Sequence changes in a 69-residue minibinder against a YgjP-like metallopeptidase domain-containing protein

The target is the YgjP-like metallopeptidase domain-containing protein from Nautiliaceae, possibly a single domain of it.

Target sequence: MDKIFFNGIEIKYKIIKKPIKHIYLRIYDSHVEVSANRFVSNDYIKKFILKHIDHIIERQKSVNYYYLFGKKYIKNGIDEKDIYKNKLPEVILPILYKYSNKMNLHPSKISFRFNKTRWGSCSYKNSISFNYYLAKLPVELIEYVVVHELAHIKHKNHGKDFWALVEEYLPDVRERRKNLRKFEKVI

Starting binder sequence: MDDFVISAKEFRYAQKIVEEAREIYKKTGSLEKVKDFIKKEAEKGVKEFGNKKLVEAFYNFPLAMVKLE

Folding the sequences together gives this model.
């Protein structure tokens, strides 16, 4: 598989010769495929890839990297879900221990799952569920989610008493909420 | 569907490991002795509760809490 370097970024590509009139570009996770007829030069194909380089980079970024605790990492054939399943409990259980004790609020059960819509939840029976995708976030945002779900043990809605409780333990809660909205797109 | 679940009893067991491990570290200064203690208690807990995923709660969590203090 051939390579092009652009601004320190490696783009791997494969040329597929077909009896076709136009040049077609397919973007895969780790490479691109360019389909062209036999009369299109390899040099022209390279120029074609470079013409579309910003699109290729943007699309491959979403499939070539993952976030872990607010930092970006390159995938090297790893299923990022396995990383999140291993790493989230390691980080969040100490945070939960700290704030459960500080707030004197104790879950009846702690569970972990992948979730497409929520970072966490608390049932009326005080069972707290954490989304494995929390492992993408900077730790201070994970901390906010923990305090948020613990506060639901005492206040079941998002009224003034709920937010007063959260702010008592996290005085910067407004900033943390604002920053968390930036990461909702990465779920 | 939940992938990993920790009951209140299981979490209290893990907290107890943290407390005892901190005392061992305070007395000995030896992270190796702390790791040995935690490993033994984690193995007991996994067997008692029958949940292999509890290694994270019974080993990694207590070890992290000793290092944080």

Nothing here was tested at the bench: the structures are computed models, and every effect on binding is a model's prediction.

1. The starting design serves as the first parent sequence, and the first variant carries two changes, I to F at position 6 and E to H at position 56. I6 lies in the binder's first strand, where its side chain rests against the target's L93 and its backbone hydrogen-bonds with the backbone of I110. E56, in the third helix, sits against the target's P89 and E90 and hydrogen-bonds to the backbone of E90. Taken together, the two changes appear to disfavor binding strongly, according to the prediction. The model finds no reliable placement for either new side chain, so there are no new contacts to interpret. The larger ring at position 6 may not fit, and the H at position 56 gives up a negative charge, but the pair cannot be separated. The parent sequence is unchanged.

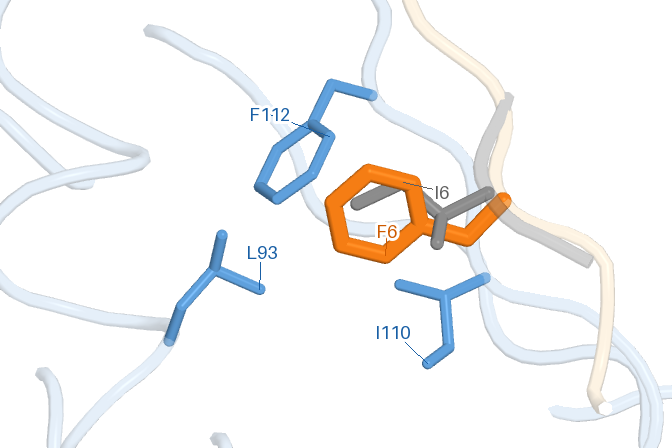
Close-up of I to F at position 6, with the old side chain in gray, the new one in orange and the target's L93, I110 and F112 in blue. Throughout, dashed lines are the polar contacts of just the one model drawn; the discussion ignores those that don't recur across predictions.

2. The next variant has F to Y at position 11, in the binder's first helix. In the parent sequence, F11 lies against the target's L96, Y97 and I110, a largely nonpolar group. The variant is predicted to bind the target far less tightly than the parent sequence. Its modelled pose is too uncertain to read contacts from. The one chemical difference is a hydroxyl group, and a plausible inference is that this polar group is poorly accommodated among nonpolar neighbors. F11 is retained.

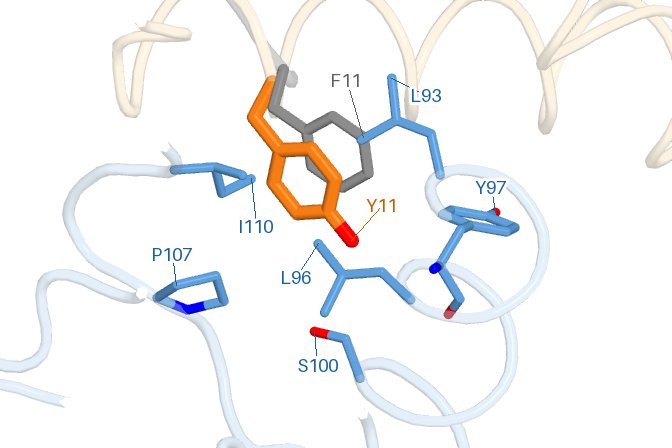
Close-up of F to Y at position 11, with the target's L93, L96, Y97, S100, P107 and I110 drawn.

3. The third variant has M to L at position 65, near the end of the binder's third helix. M65 touches the target's P94 and Y97. The variant's predicted binding underperforms that of the parent sequence. L65 reaches the same two target residues, and the binder's Q15 even gains a hydrogen bond to the target's N101, so the listed contacts do not account for the loss. The shorter, branched side chain may simply fill the space less well than the flexible M. M65 stays.

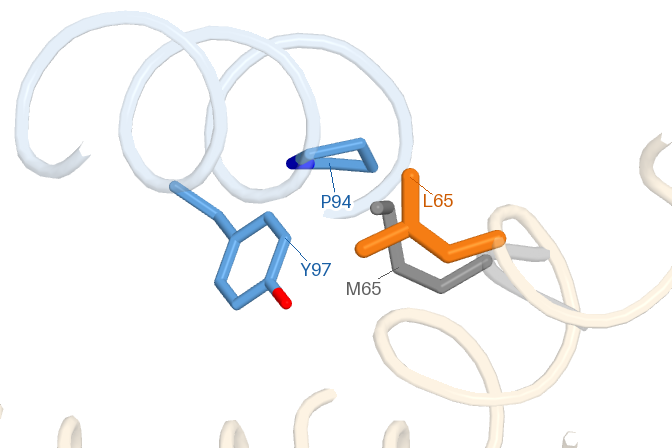
Close-up of M to L at position 65, with the target's P94 and Y97 drawn.

4. This variant has F to M at position 61, one turn before M65 on the same helix. F61 contacts the target's L93, P94 and Y97. Taken on its own, the change appears to favor binding, as far as the model can tell. M61 keeps all three contacts, and the binder's Q15 now hydrogen-bonds to the target's N101. A flexible, nonpolar side chain may follow this surface more closely than a rigid ring does. The change is carried forward, so the parent sequence now contains M61.

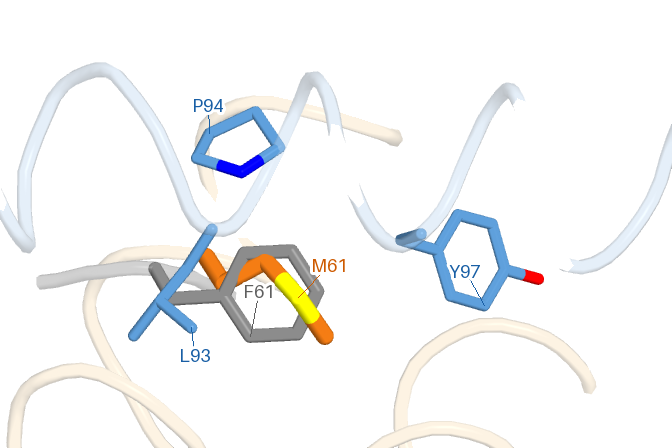
Close-up of F to M at position 61, with the target's L93, P94 and Y97 drawn.

5. Built on that parent sequence, the next variant has Q to M at position 15, in the first helix. Q15 rests against the target's Y97 and hydrogen-bonds to N101. The variant is expected to bind the target less tightly than the parent sequence. M15 contacts L93 as well as Y97, the binder's F11 also reaches L93, and E19 forms a hydrogen bond to Y97. Against this, the hydrogen bond to N101 disappears, as do contacts from the binder's V18 and M61 to Y97 and from E56 to P89. The gain in nonpolar contact probably does not repay these losses. Q15 is kept.

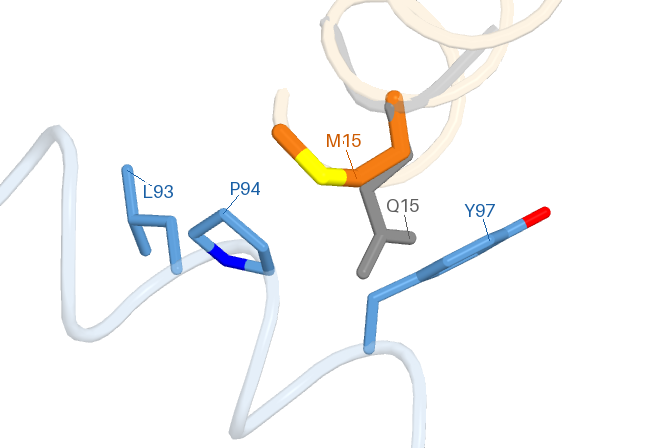
Close-up of Q to M at position 15, with the previous binder laid onto the new pose and the target's L93, P94 and Y97 drawn.

6. The sixth variant has R to L at position 22, further along the first helix. R22 lies at the edge of the interface and makes only marginal contact with the target's Y97. The variant's computed binding falls below that of the parent sequence. L22 has no lasting contact with the target. Elsewhere, the binder's F11 gains contacts with S100 and P107 and A14 gains one with Y97, while E56 loses P89 and M65 loses Y97. These mixed shifts give no clear reason for the result. R22 remains.

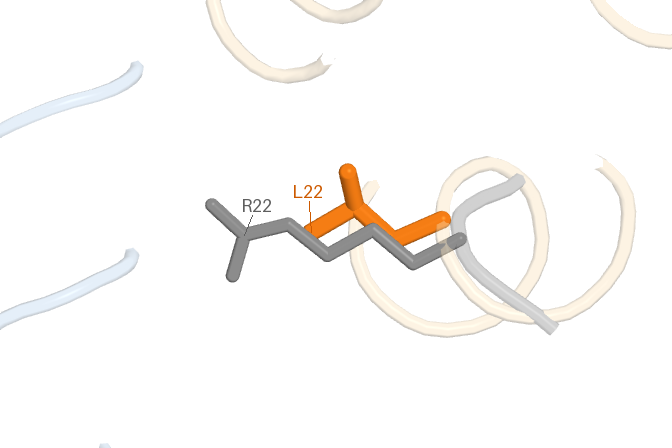
Close-up of R to L at position 22, with the previous binder laid onto the new pose and no target residue close enough to be drawn.

7. The neighboring position is changed next, with A to S at position 21. A21 has no lasting contact with the target. Taken on its own, the change appears to favor binding in the model's estimate. S21 does not touch the target either, and no other contact is seen to shift, so the interface offers no explanation; any benefit would have to be indirect. The change is carried forward, and the parent sequence now holds S21 and M61.

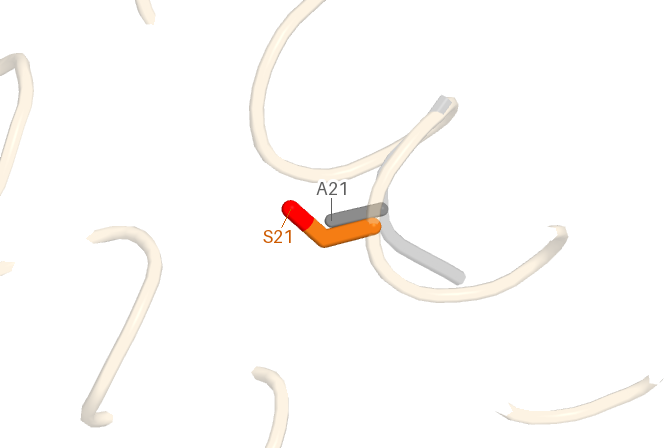
Close-up of A to S at position 21, with no target residue close enough to be drawn.

8. The next variant has A to Y at position 8, at the start of the first helix. A8 sits against the target's S108, and the two residues share a backbone-to-backbone hydrogen bond. The variant is predicted to bind the target far less tightly than the parent sequence. Y8 keeps the backbone hydrogen bond, gains another to H106, and spreads over H106, P107 and S108. More contact thus accompanies a much poorer prediction, which suggests that the large side chain is costly to accommodate here. A8 is retained.

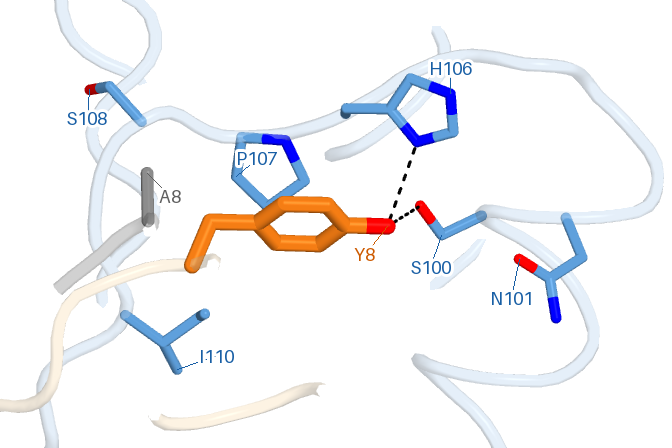
Close-up of A to Y at position 8, with the target's S100, N101, H106, P107, S108 and I110 drawn.

9. This variant has F to L at position 4, in the first strand. F4 contacts the target's P89 and F112 and pairs with F112 through the backbone. The variant's modelled binding underperforms that of the parent sequence by a large margin. L4 retains those contacts, and its backbone gains a hydrogen bond to Y132. However, the binder's D2 loses its contact and hydrogen bond with S111 and its salt bridge with R113. The loss of the aromatic ring opposite F112 may also contribute. F4 stays.

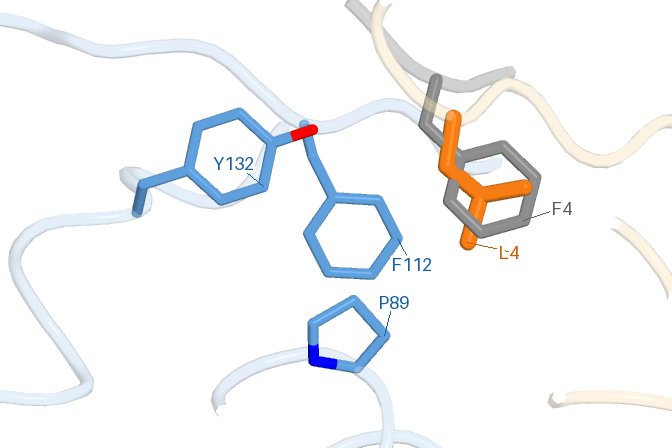
Close-up of F to L at position 4, with the target's P89, F112 and Y132 drawn.

10. Position 6 is revisited, this time with I to S alone. As before, I6 covers the target's L93 and pairs with I110 through the backbone. Taken on its own, the change appears to disfavor binding strongly, again as a prediction. The model gives no dependable pose for S6. A small polar side chain cannot replace the nonpolar surface that I6 offers L93, which is the likely reason. I6 remains in the parent sequence.

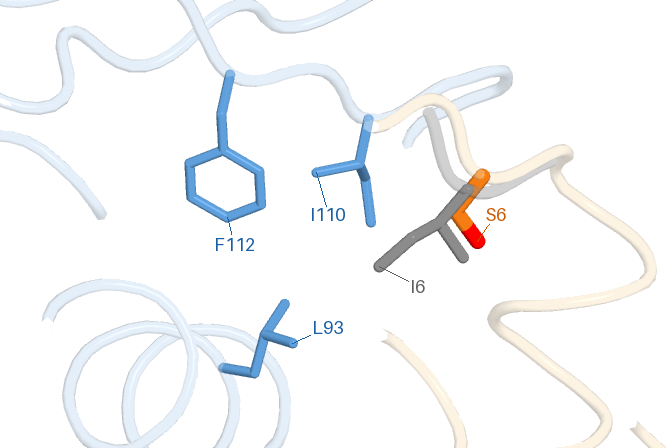
Close-up of I to S at position 6, with the target's L93, I110 and F112 drawn.

11. The next variant has A to F at position 57, in the third helix. A57 comes only marginally close to the target's L93. The variant is predicted to bind the target much less tightly than the parent sequence. F57 makes a fuller contact with L93, but the binder's D2 loses its salt bridge with R113 and E56 loses its contact with P89. The likely inference is that the bulky ring disturbs the surrounding fit. A57 is kept.

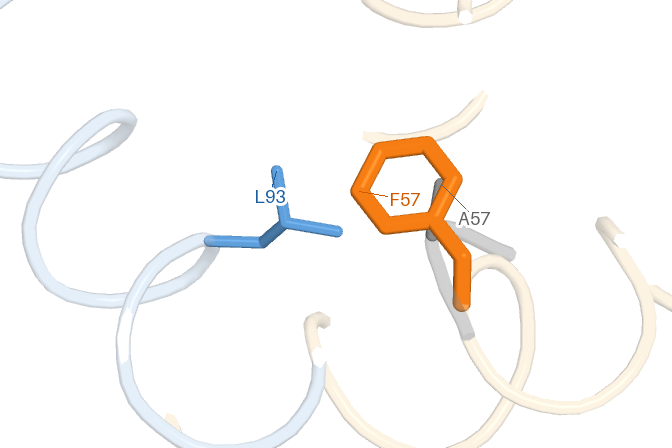
Close-up of A to F at position 57, with the target's L93 drawn.

12. Position 8 is tested again, now with A to G. A8 contributes a small nonpolar contact with the target's S108 beside their shared backbone hydrogen bond. The variant's predicted binding falls far short of the parent sequence's. G8 keeps the hydrogen bond but, lacking a side chain, loses the contact; the binder's D2 also loses its salt bridge with R113. Missing the methyl group may matter, and G can also make the start of a helix less rigid. A8 is retained.

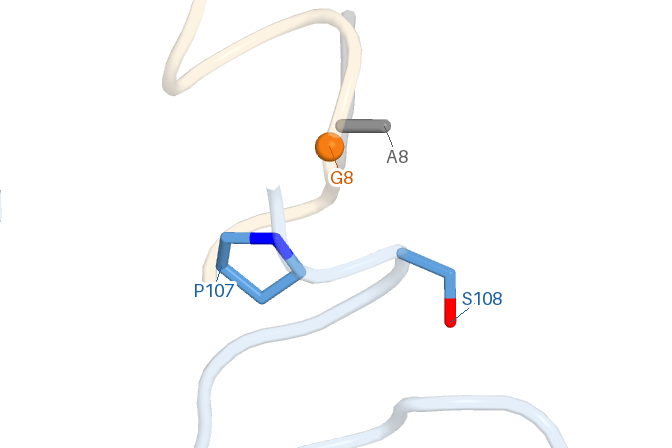
Close-up of A to G at position 8, with the target's P107 and S108 drawn.

13. This variant combines F to W at position 11 with K to R at position 53. F11 contacts the target's L96, Y97 and I110. K53, in the third helix, lies near the target's K85, a residue of like charge. Taken together, the two changes appear to favor binding, by the model's reckoning. W11 keeps the earlier contacts and adds L93, while R53 hydrogen-bonds to Y132. The binder's A64 gains a contact with P94, and Q15 loses its hydrogen bond to N101. The wider nonpolar surface of W is a likely contributor, but the share owed to each change is unknown. Both are carried forward, giving a parent sequence with W11, S21, R53 and M61.

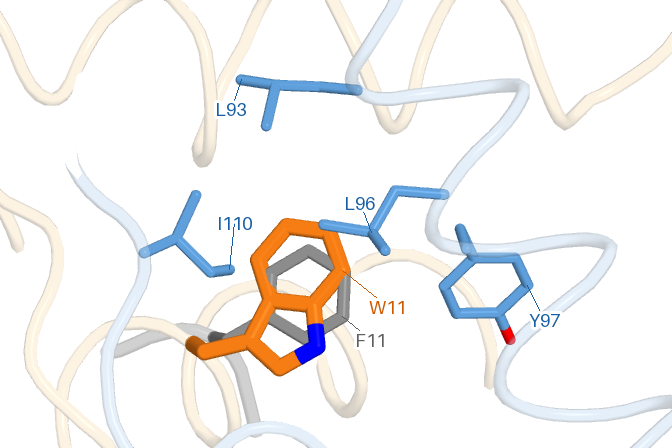
Close-up of F to W at position 11, with the target's L93, L96, Y97 and I110 drawn.

14. The following variant has F to Y at position 4. F4 lies against the target's F112 and pairs with it through the backbone. The variant is predicted to bind the target less tightly than the parent sequence. Y4 keeps both interactions and adds a contact with P89, so contacts alone do not explain the decline. The added hydroxyl may be poorly placed in nonpolar surroundings. F4 stays.

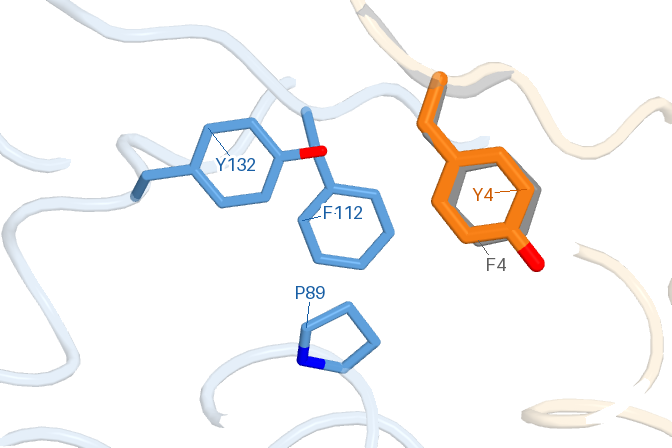
Close-up of F to Y at position 4, with the target's P89, F112 and Y132 drawn.

15. Next comes D to L at position 3, in the first strand. D3 forms a salt bridge with the target's K85, pairs with F112 through the backbone, and both touches and hydrogen-bonds to Y132. The variant's predicted binding roughly parallels that of the parent sequence. L3 contacts only R113, but the neighboring D2 takes over the salt bridge with K85 and also reaches F114, while leaving S111. This substitution of one acidic residue for another may explain the near balance. The change is not carried forward, and D3 remains.

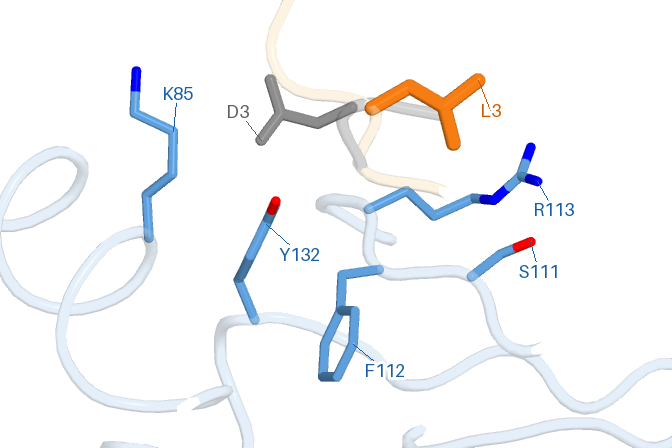
Close-up of D to L at position 3, with the target's K85, S111, F112, R113 and Y132 drawn.

16. The last variant pairs D to N at position 3 with F to H at position 4. D3 holds the contacts with K85, F112 and Y132 just described, and F4 lies against F112 with its backbone pairing. Taken together, the changes appear to disfavor binding, in the model's prediction. N3 approaches F112 and R113 only loosely, H4 keeps both interactions with F112, and D2 loses its contact with S111. Losing the negative charge that faced K85 is a probable factor, though the two changes cannot be judged separately. Neither is adopted.

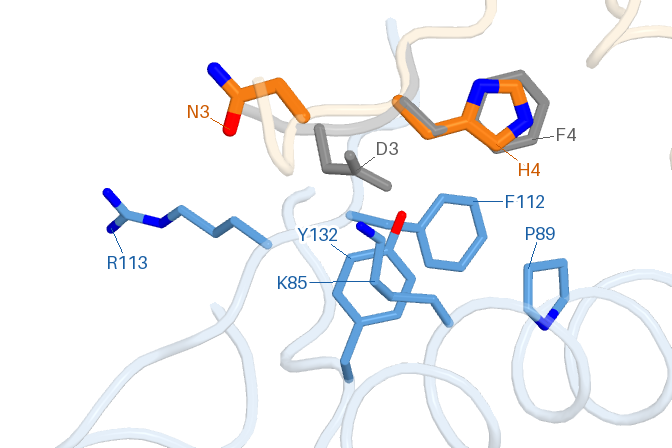
Close-up of D to N at position 3 and F to H at position 4, with the target's K85, P89, F112, R113 and Y132 drawn.

The overall best design is therefore the parent sequence formed at the thirteenth variant, with F to W at position 11, A to S at position 21, K to R at position 53 and F to M at position 61. It is predicted to bind far better than the starting design.

Final binder sequence: MDDFVISAKEWRYAQKIVEESREIYKKTGSLEKVKDFIKKEAEKGVKEFGNKRLVEAFYNMPLAMVKLE

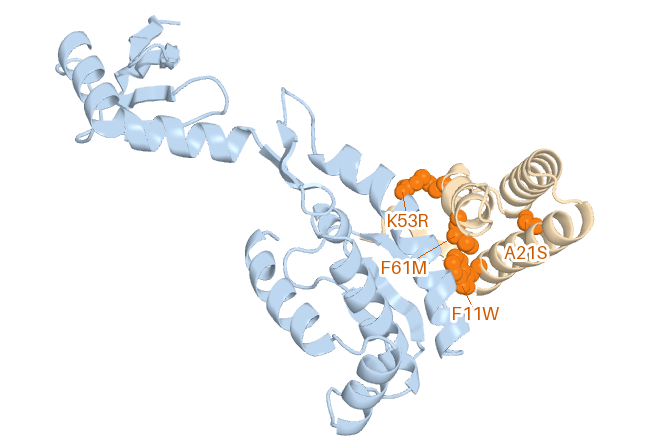
The whole final complex, with the target in pale blue, the binder in pale orange and the side chains that differ from the start shown as orange spheres.

Overall, the predictions favor a binder that covers the target's nonpolar patch of L93, P94, L96, Y97 and I110 with well-fitted nonpolar side chains. Position 11 suits a large aromatic residue without a hydroxyl: W is preferred, although it arrived together with R53, and Y fares badly. Positions 61 and 65 favor M, over F and L respectively. Position 6 favors I; S is strongly disfavored, and F is too, though only in combination with H56.

Along the binder's first strand, F at position 4 is preferred to L and Y, and H also fares worse when paired with N3. An acidic residue near the target's K85 seems useful, and D2 can apparently supply it when D3 is replaced by L. At position 8, A is favored over both the smaller G and the much larger Y, so side-chain size appears tightly limited beside S108. Position 57 likewise favors a small residue over F.

At the edges, the predictions favor Q at position 15 over M, although its hydrogen bond to N101 is not essential, since the best design lacks it. R is favored at position 22 and S at position 21, for reasons the contacts do not show. The main things to avoid are polar groups placed against the nonpolar patch, bulk at the small positions, and the assumption that more contacts mean better predicted binding.